The target was a bacterial pyridoxamine 5'-phosphate oxidase.

Target sequence: METPRDPTASNYEHAGKGLRRSDLDPDPIRQFGNWFTAAIEAGVRDVNAMSLATAGRDARPSVRIVLVKGFDQDGFIFFTNYESEKGKHLEANPYAALAFYWIELDRQIRISGKVKKTSRKESQIYFHSRPVGSQLSAWASRQSEIIDARRVLDARMAEMTERFQNKPVPLPPHWGGYRLKPDTMEFWQGRLNRLHDRFRYTRQQDDSWRIDRLAP

Starting binder sequence: MEEVKKLKKKVLELIEELKKEVEKKGKSKNAIIQLDKLKEMVEKMNEKQFKKLVDFIVLRLIRVLLAIGDLTEEDIKKIEKKMKELREEIEKEK

Computed backbone of the complex, before any changes:
């Protein structure tokens, strides 16, 4: 599009399309889904990679990259070792934040909310859908534990392989899913002129969503 | 002709079969919407994305099946087995 403005394209700006209030789905989960699909279509490499920020009782934040495994109207799902640092944080303080950065589209998404464990049934079905090697690895690795060398992991893997030889591998009690139920979701669209578009959805007491434009 | 392309086609066919089953049981419109959205995403994935997003695909299918309800423990075990076999086949193609 070579023209600064096209009446048939509504209020689009020439320096990129931007993000307008009228472009937003009233449901932020559907809005996220639309952007997720657009990121897939644009060839974003690790579209489901996200930063997960947690903090324990001391309020000191910690962050790491995890993979979102699913999302729906009830929130965002990831799986981890409940005894890891992030797991211990969430036990002490069930609030977390997520961030997606899709540099290819100059887009960011920020999500905050309360985290709960998924049902044991959901964790079990997902766990058993994984290859047996991955199931054994969940037993062998104590995520965030200090270990002397890689050979410790190899030994534990061999031990778990022998322990569960010719048996179904049970879901470890320390492994499972978390679901973050969003109370805010922010969509950020970069623009050439640096006055980027920012819109924040805030969950209301009746479970509706209020949408506000924010200054960049 | 590529093995990943063949596996992607198998996943798309599975989504359609599940969608028909949901329709036959007269279950939630939401489940149909989620399956349609998943199909769109899978169709748009390149080969590299498809391999990396297998967990996302499998979990979405599991959640649709759980939302249908009326599943016995035996039904769940059969589903677990099918999803594991699919994932293992995809892992072989990496």
């Amino acid at each position: 599009m070579e023209t600064p403005r096209d009446p048939t394209a509504s209020n689009y700006e020439h320096a990129g399309k931007g993000l307008r209030r009228s472009d937003l789905d009233p449901d932020p989960i559907r809005q996220f889904g639309n952007w997720f699909t657009a990121a897939i279509e644009a060839g974003v490499r690790d579209v489901n990679a996200m930063s997960l920020a947690t903090a324990g009782r001391d309020a000191r934040p910690s962050v790491r990259i995890v993979l979102v495994k699913g999302f729906d109207q009830d929130g965002f799902i990831f799986f981890t070792n409940y005894e890891s640092e992030k797991g211990k944080h969430l036990e002490a303080n069930p609030y977390a934040a997520l961030a997606f950065y899709w540099i290819e589209l100059d887009r960011q998404i920020r999500i905050s909310g309360k985290v709960k464990k998924t049902s044991r049934k959901e964790s079990q079905i997902y766990f058993h859908s994984r290859p047996v090697g991955s199931q054994l690895s969940a037993w062998a690795s104590r995520q965030s534990e200090i270990i002397d060398a890689r050979r410790v992991l190899d030994a534990r893997m061999a031990e778990m392989t022998e322990r569960f030889q010719n048996k179904p591998v049970p879901l470890p009690p320390h492994w499972g899913g978390y679901r973050l139920k969003p109370d805010t979701m922010e969509f950020w669209q970069g623009r050439l002129n640096r006055l980027h578009d920012r819109f924040r959805y805030t969950r209301q007491q009746d479970d509706s969503w209020r949408i506000d434009r924010l200054a960049p | 002709m590529e093995e990943v392309k063949k596996l992607k086609k198998k996943v798309l066919e599975l989504i359609e079969e599940l969608k028909k089953e949901v329709e036959k049981k007269g279950k939630s419109k939401n489940a149909i919407i989620q399956l349609d959205k998943l199909k769109e995403m899978v169709e748009k994935m390149n080969e590299k994305q498809f391999k990396k997003l297998v967990d996302f695909i499998v979990l979405r299918l599991i959640r649709v099946l759980l939302a249908i309800g009326d599943l016995t423990e035996e039904d769940i075990k059969k589903i677990e087995k099918k999803m594991k076999e699919l994932r293992e086949e995809i892992e072989k193609e990496k």

All the structures and binding outcomes that follow were computational predictions, and none was measured.

## Mutant 1: positions 30 and 44

We began with two changes in the binder's second helix: N to Y at position 30 and K to S at position 44. N30 had no lasting contact with the target, while K44 lay against target T37 and formed a salt bridge with E41.

Predicted affinity decreased. Y30 made no lasting contact either, and S44 only grazed target I40 and E41. The lost salt bridge was a plausible cause, though neither change was tested alone.

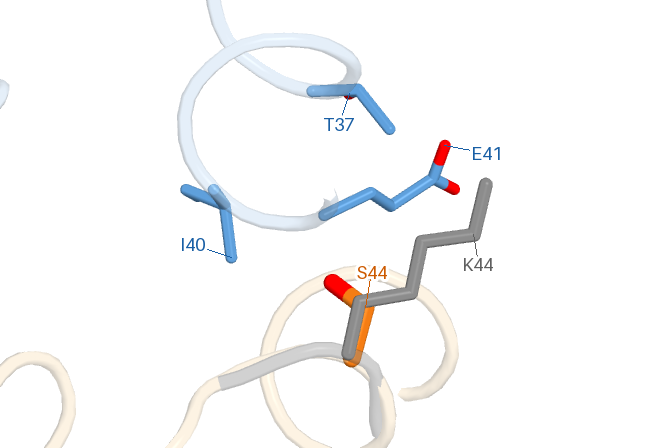
K to S at binder position 44 near target T37, I40 and E41, with the old side chain gray, the new one orange and target residues blue. Only one of the repeated predictions is pictured each time, with dashes for its possible hydrogen bonds; some don't hold up in repeat predictions, and the text doesn't count them.

## Mutant 2: position 63

Next came R to I at position 63, in the third helix. The arginine formed salt bridges with target D72 and E122, rested on I77 and sat near the positive R179.

Predicted affinity hardly moved. Isoleucine only brushed those residues, so relief from charge repulsion may have offset the lost bridges, or they may have contributed little.

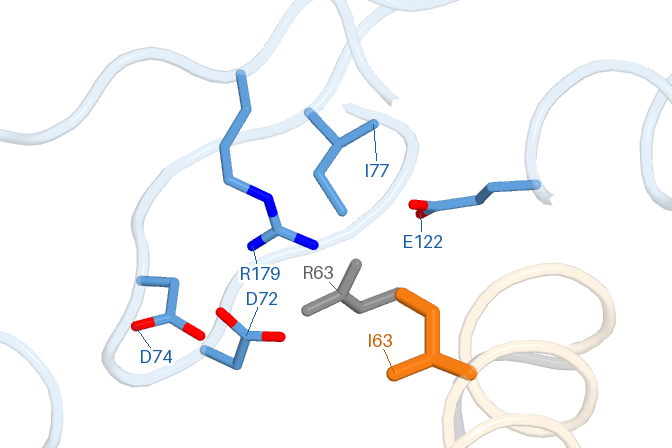
R to I at position 63, with target D72, D74, I77, E122 and R179.

## Mutant 3: position 80

In the fourth helix, we changed E to Q at position 80, which leaned on target I125.

The complex was predicted to be about as stable as before. Glutamine kept that contact and hydrogen-bonded to the I125 backbone, suggesting that the negative charge was dispensable.

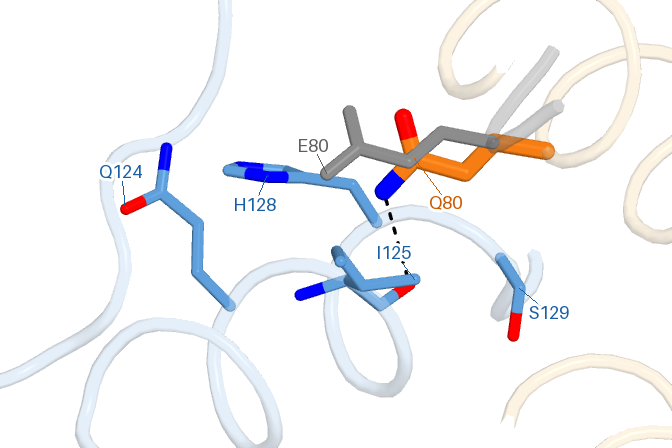
E to Q at position 80, with target Q124, I125, H128 and S129.

## Mutant 4: position 87

Further along that helix, we tried R to Q at position 87. The arginine hydrogen-bonded to target S129 and lay against R130 and P131.

This was predicted to stabilize the complex, and the mutant became the parent sequence. Q87 bonded to the backbone of target S129 and still touched P131, while binder M83 and K84 gained contacts on the same loop. Removing a positive charge beside target R130 probably let the helix settle there.

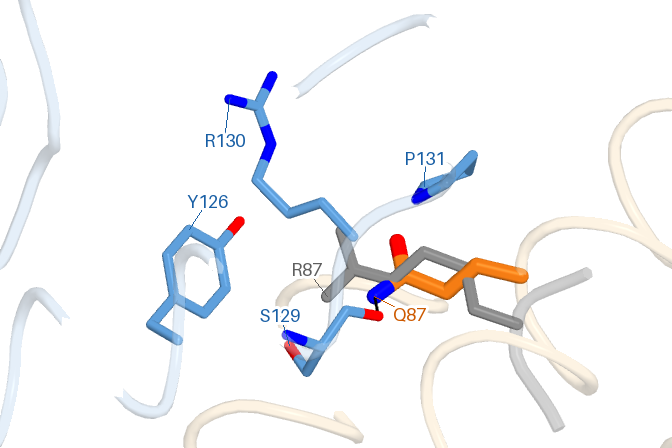
R to Q at position 87, with target Y126, S129, R130 and P131.

## Mutant 5: position 16

What about E to D at position 16, a first-helix residue with no persistent target contact?

Predicted affinity was essentially unchanged. Aspartate also stayed clear of the target and kept the same charge, so the interface presumably had little to respond to.

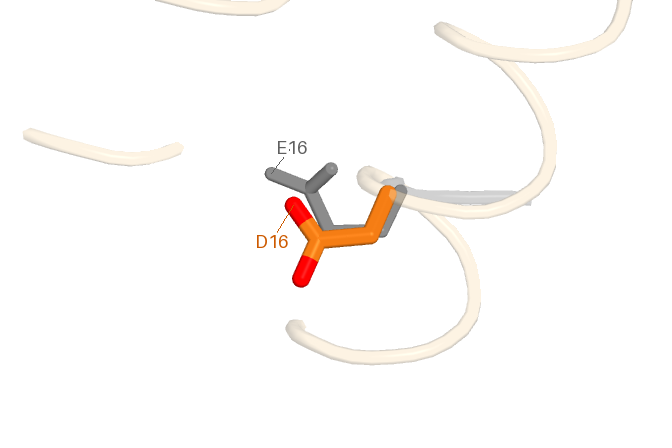
E to D at position 16, with no target residue near enough to draw.

## Mutant 6: position 62

Back in the third helix, we made I to K at position 62, which nestled against target I125 and Y126.

Predicted affinity fell sharply. Lysine reached target S129 and bonded to the I125 backbone, but left Y126, and binder I76 and E80 lost contact with target I125. A charged group was probably a poor fit for this hydrophobic patch.

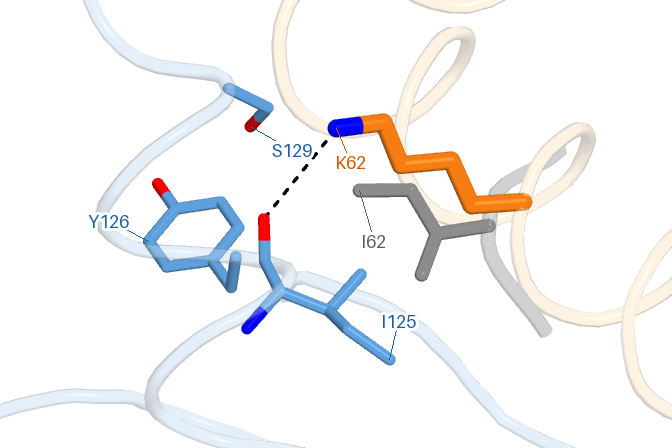
I to K at position 62, with target I125, Y126 and S129.

## Mutant 7: position 56

Then came F to Y at position 56. This third-helix ring sat against target F36 and the strand residues K69, G70 and F71.

The change was predicted to destabilize the complex severely. Tyrosine touched the same residues, although binder R60 lost its bond to the target F71 backbone. The contacts hardly explained so large an effect; perhaps the site had no room or partner for a hydroxyl.

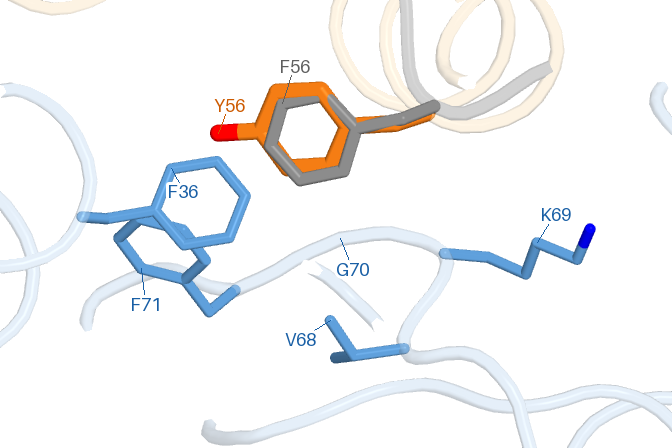
F to Y at position 56, with target F36, V68, K69, G70 and F71.

## Mutant 8: position 88

Here we changed E to D at position 88, in the fourth helix. Glutamate touched target P131 and hydrogen-bonded to the V132 backbone.

Predicted affinity held about level. The shorter aspartate scarcely reached either residue, suggesting that these peripheral contacts mattered little.

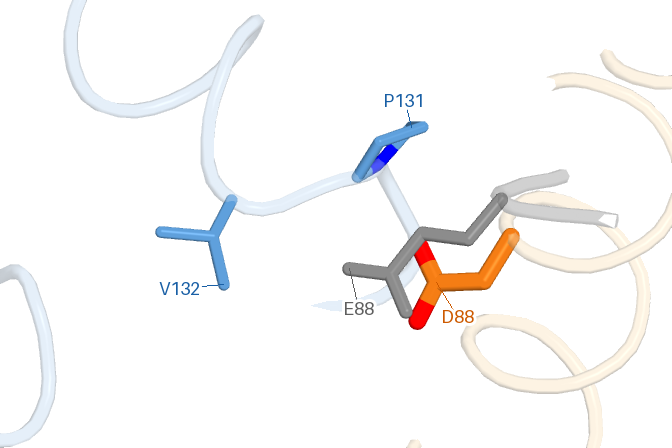
E to D at position 88, with target P131 and V132.

## Mutant 9: positions 59 and 60

This mutant paired L to H at position 59 with R to D at position 60, both in the third helix. L59 sat among target K69, I77, F79 and Y126, and R60 bonded to the target F71 backbone.

Predicted affinity increased, giving us a new parent sequence. H59 kept leucine's neighbors and added hydrogen bonds to target E122 and the K69 backbone, while D60 made no stable contact. A ring that both filled the site and bonded to its polar groups may have helped, but the two changes shared the credit.

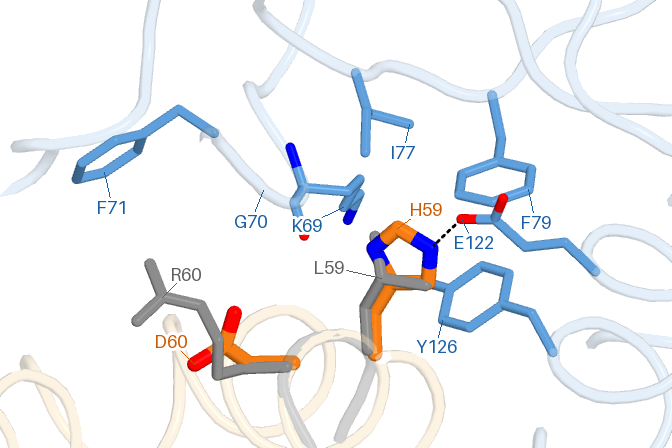
L to H at position 59 and R to D at position 60, with target K69, G70, F71, I77, F79, E122 and Y126.

## Mutant 10: positions 56 and 88

We then combined F to L at position 56 with E to D at position 88. F56 now touched target F36 and V68 through F71, and E88 still met target P131 and V132.

The pair was predicted to leave stability much the same. L56 retained target F36 and K69, and D88 just skimmed P131. Since aspartate alone had made little difference, position 56 seemed to accept a smaller nonpolar side chain far more readily than tyrosine.

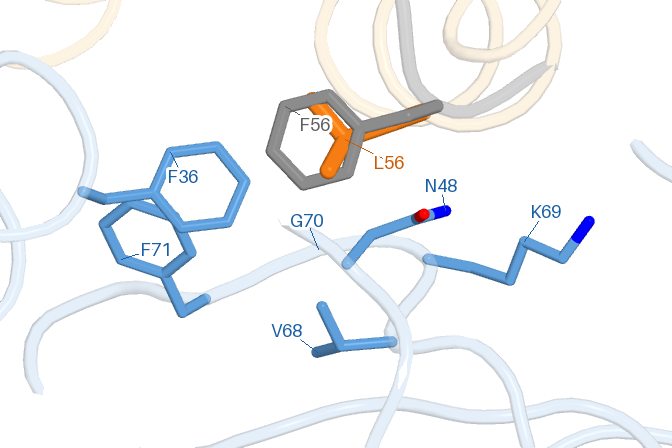
F to L at position 56, with target F36, N48, V68, K69, G70 and F71.

## Mutant 11: position 60

The next change was D to Q at position 60, where aspartate had no regular target partner.

It was predicted to stabilize the complex, and we carried it forward in the parent sequence. Glutamine lay on target G70 and restored the F71 backbone bond that arginine had made, while binder R63 gained salt bridges to target D74 and E122. Unlike aspartate, glutamine can donate a hydrogen bond, and its greater reach and neutrality probably suited this acidic neighborhood.

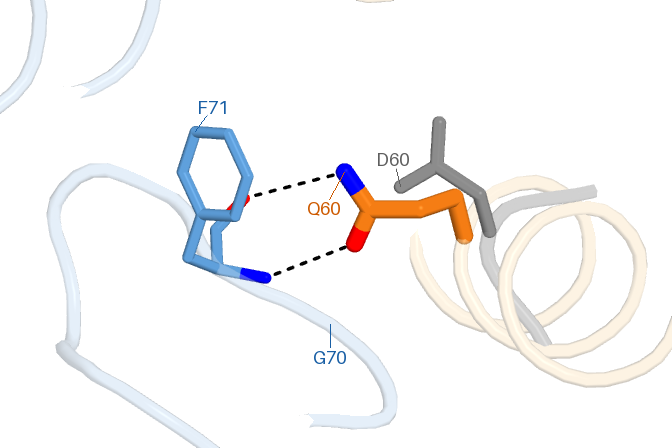
D to Q at position 60, with target G70 and F71.

## Mutant 12: position 80

We tried E to R at position 80, which by then touched target I125 and H128.

Predicted affinity dropped. Arginine kept both contacts and added target S129, but binder K84 and E88 lost their hold on target V132. Because glutamine had been tolerated, added bulk or positive charge seemed a likelier cause than loss of the acid.

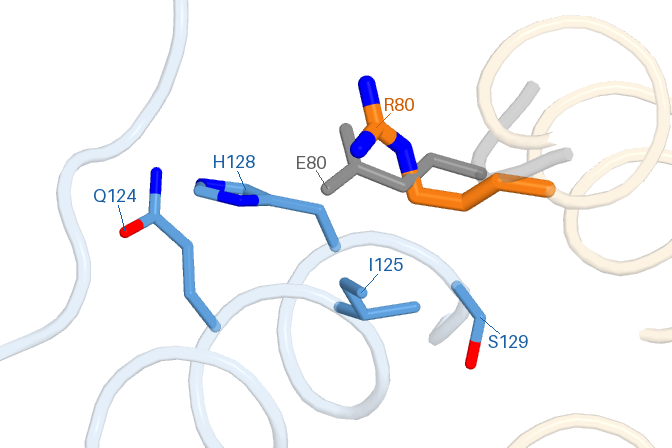
E to R at position 80, with target Q124, I125, H128 and S129.

## Mutant 13: position 84

One helical turn away, we made K to Q at position 84. Lysine lay along target S129, R130 and V132, with a backbone-to-backbone hydrogen bond to S129.

No appreciable shift in affinity was predicted. Glutamine preserved that bond and added one to the target R130 backbone, while leaving V132. The main chain may have mattered more than the side chain here.

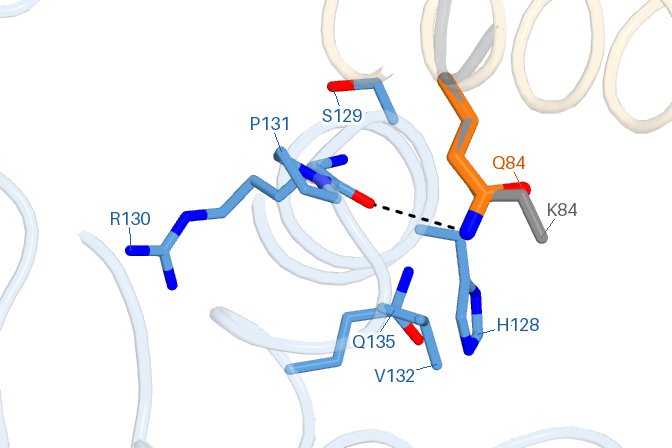
K to Q at position 84, with target H128, S129, R130, P131, V132 and Q135.

## Mutant 14: position 55

Consider D to W at position 55, in the third helix. Aspartate formed a salt bridge with target K69 and touched Y126.

This was predicted to destabilize the complex. Tryptophan touched both and extended to target R130 and S134, but the salt bridge vanished, as did binder Q87's bond to target S129. Extra surface apparently could not replace a well-matched charge.

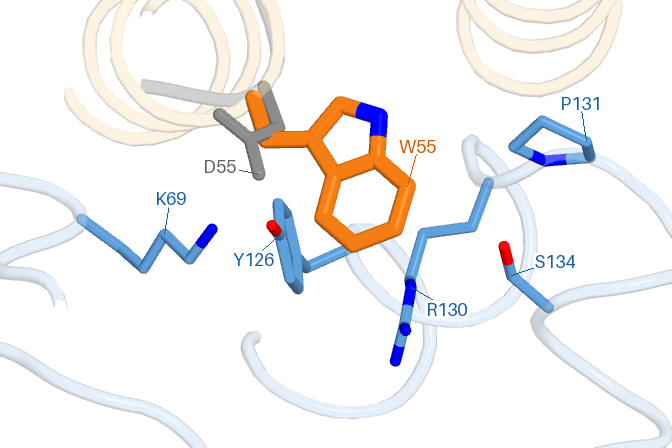
D to W at position 55, with target K69, Y126, R130, P131 and S134.

## Mutant 15: position 30

We also tried N to E at position 30, where asparagine stayed away from the target.

Predicted affinity remained similar. Glutamate made only glancing contact with target Q73, probably too little to matter.

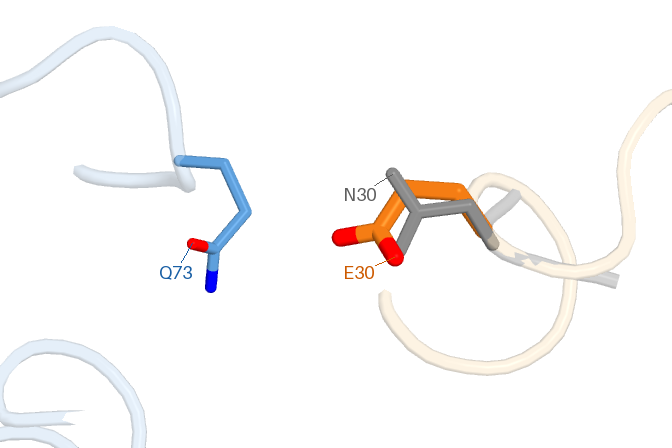
N to E at position 30, with target Q73.

## Mutant 16: position 63

We returned to R to I at position 63. Arginine now formed salt bridges with target D72, D74 and E122 and rested on I77.

Once again, predicted stability stayed roughly even. Isoleucine settled against target G70, D72 and I77. Nonpolar contact may have compensated, but in neither setting had the salt bridges appeared essential.

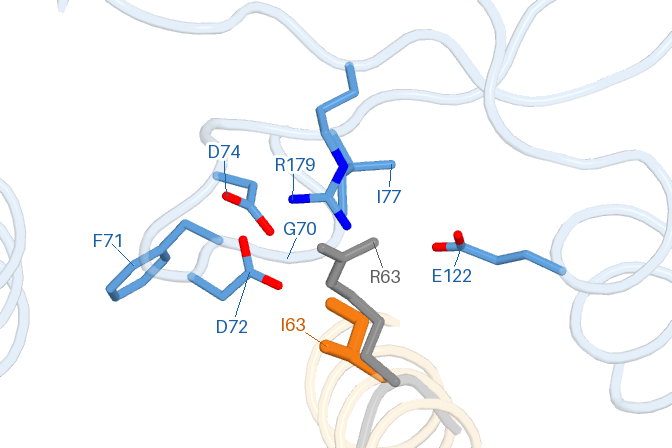
R to I at position 63, with target G70, F71, D72, D74, I77, E122 and R179.

## What the predictions favored

The best design overall was mutant 11, carrying H59, Q60 and Q87. Its predicted affinity was far higher than the starting binder's, and its interface was modelled with confidence.

Final binder sequence: MEEVKKLKKKVLELIEELKKEVEKKGKSKNAIIQLDKLKEMVEKMNEKQFKKLVDFIVHQLIRVLLAIGDLTEEDIKKIEKKMKELQEEIEKEK

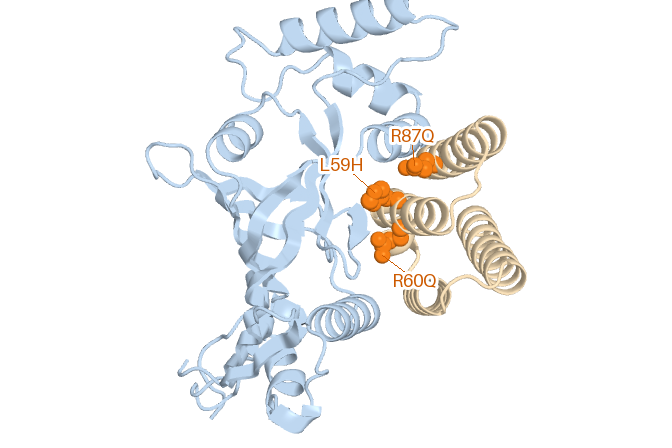
The final complex, with the target pale blue, the binder pale orange and side chains differing from the start as orange spheres.

The binder's third helix carried the center of the interface. There, the predictions favored an acid at position 55 for target K69, a nonpolar F or L at 56 against target F36, and hydrophobic I at 62 against target I125 and Y126. They also favored H at 59, tested only alongside another change, and a neutral hydrogen-bond donor, Q, at 60 for the target F71 backbone.

On the flanks, they favored neutral Q at binder position 87 beside target R130 and, less certainly, K at 44 opposite target E41. Binder positions 63, 84 and 88 tolerated the substitutions tried despite their contacts, and 80 accepted E or Q.

What the predictions argued against most strongly was tyrosine at binder position 56 and lysine at 62, followed by tryptophan at 55 and arginine at 80 or 87. On this target, matching the local chemistry appeared to count for more than touching additional residues.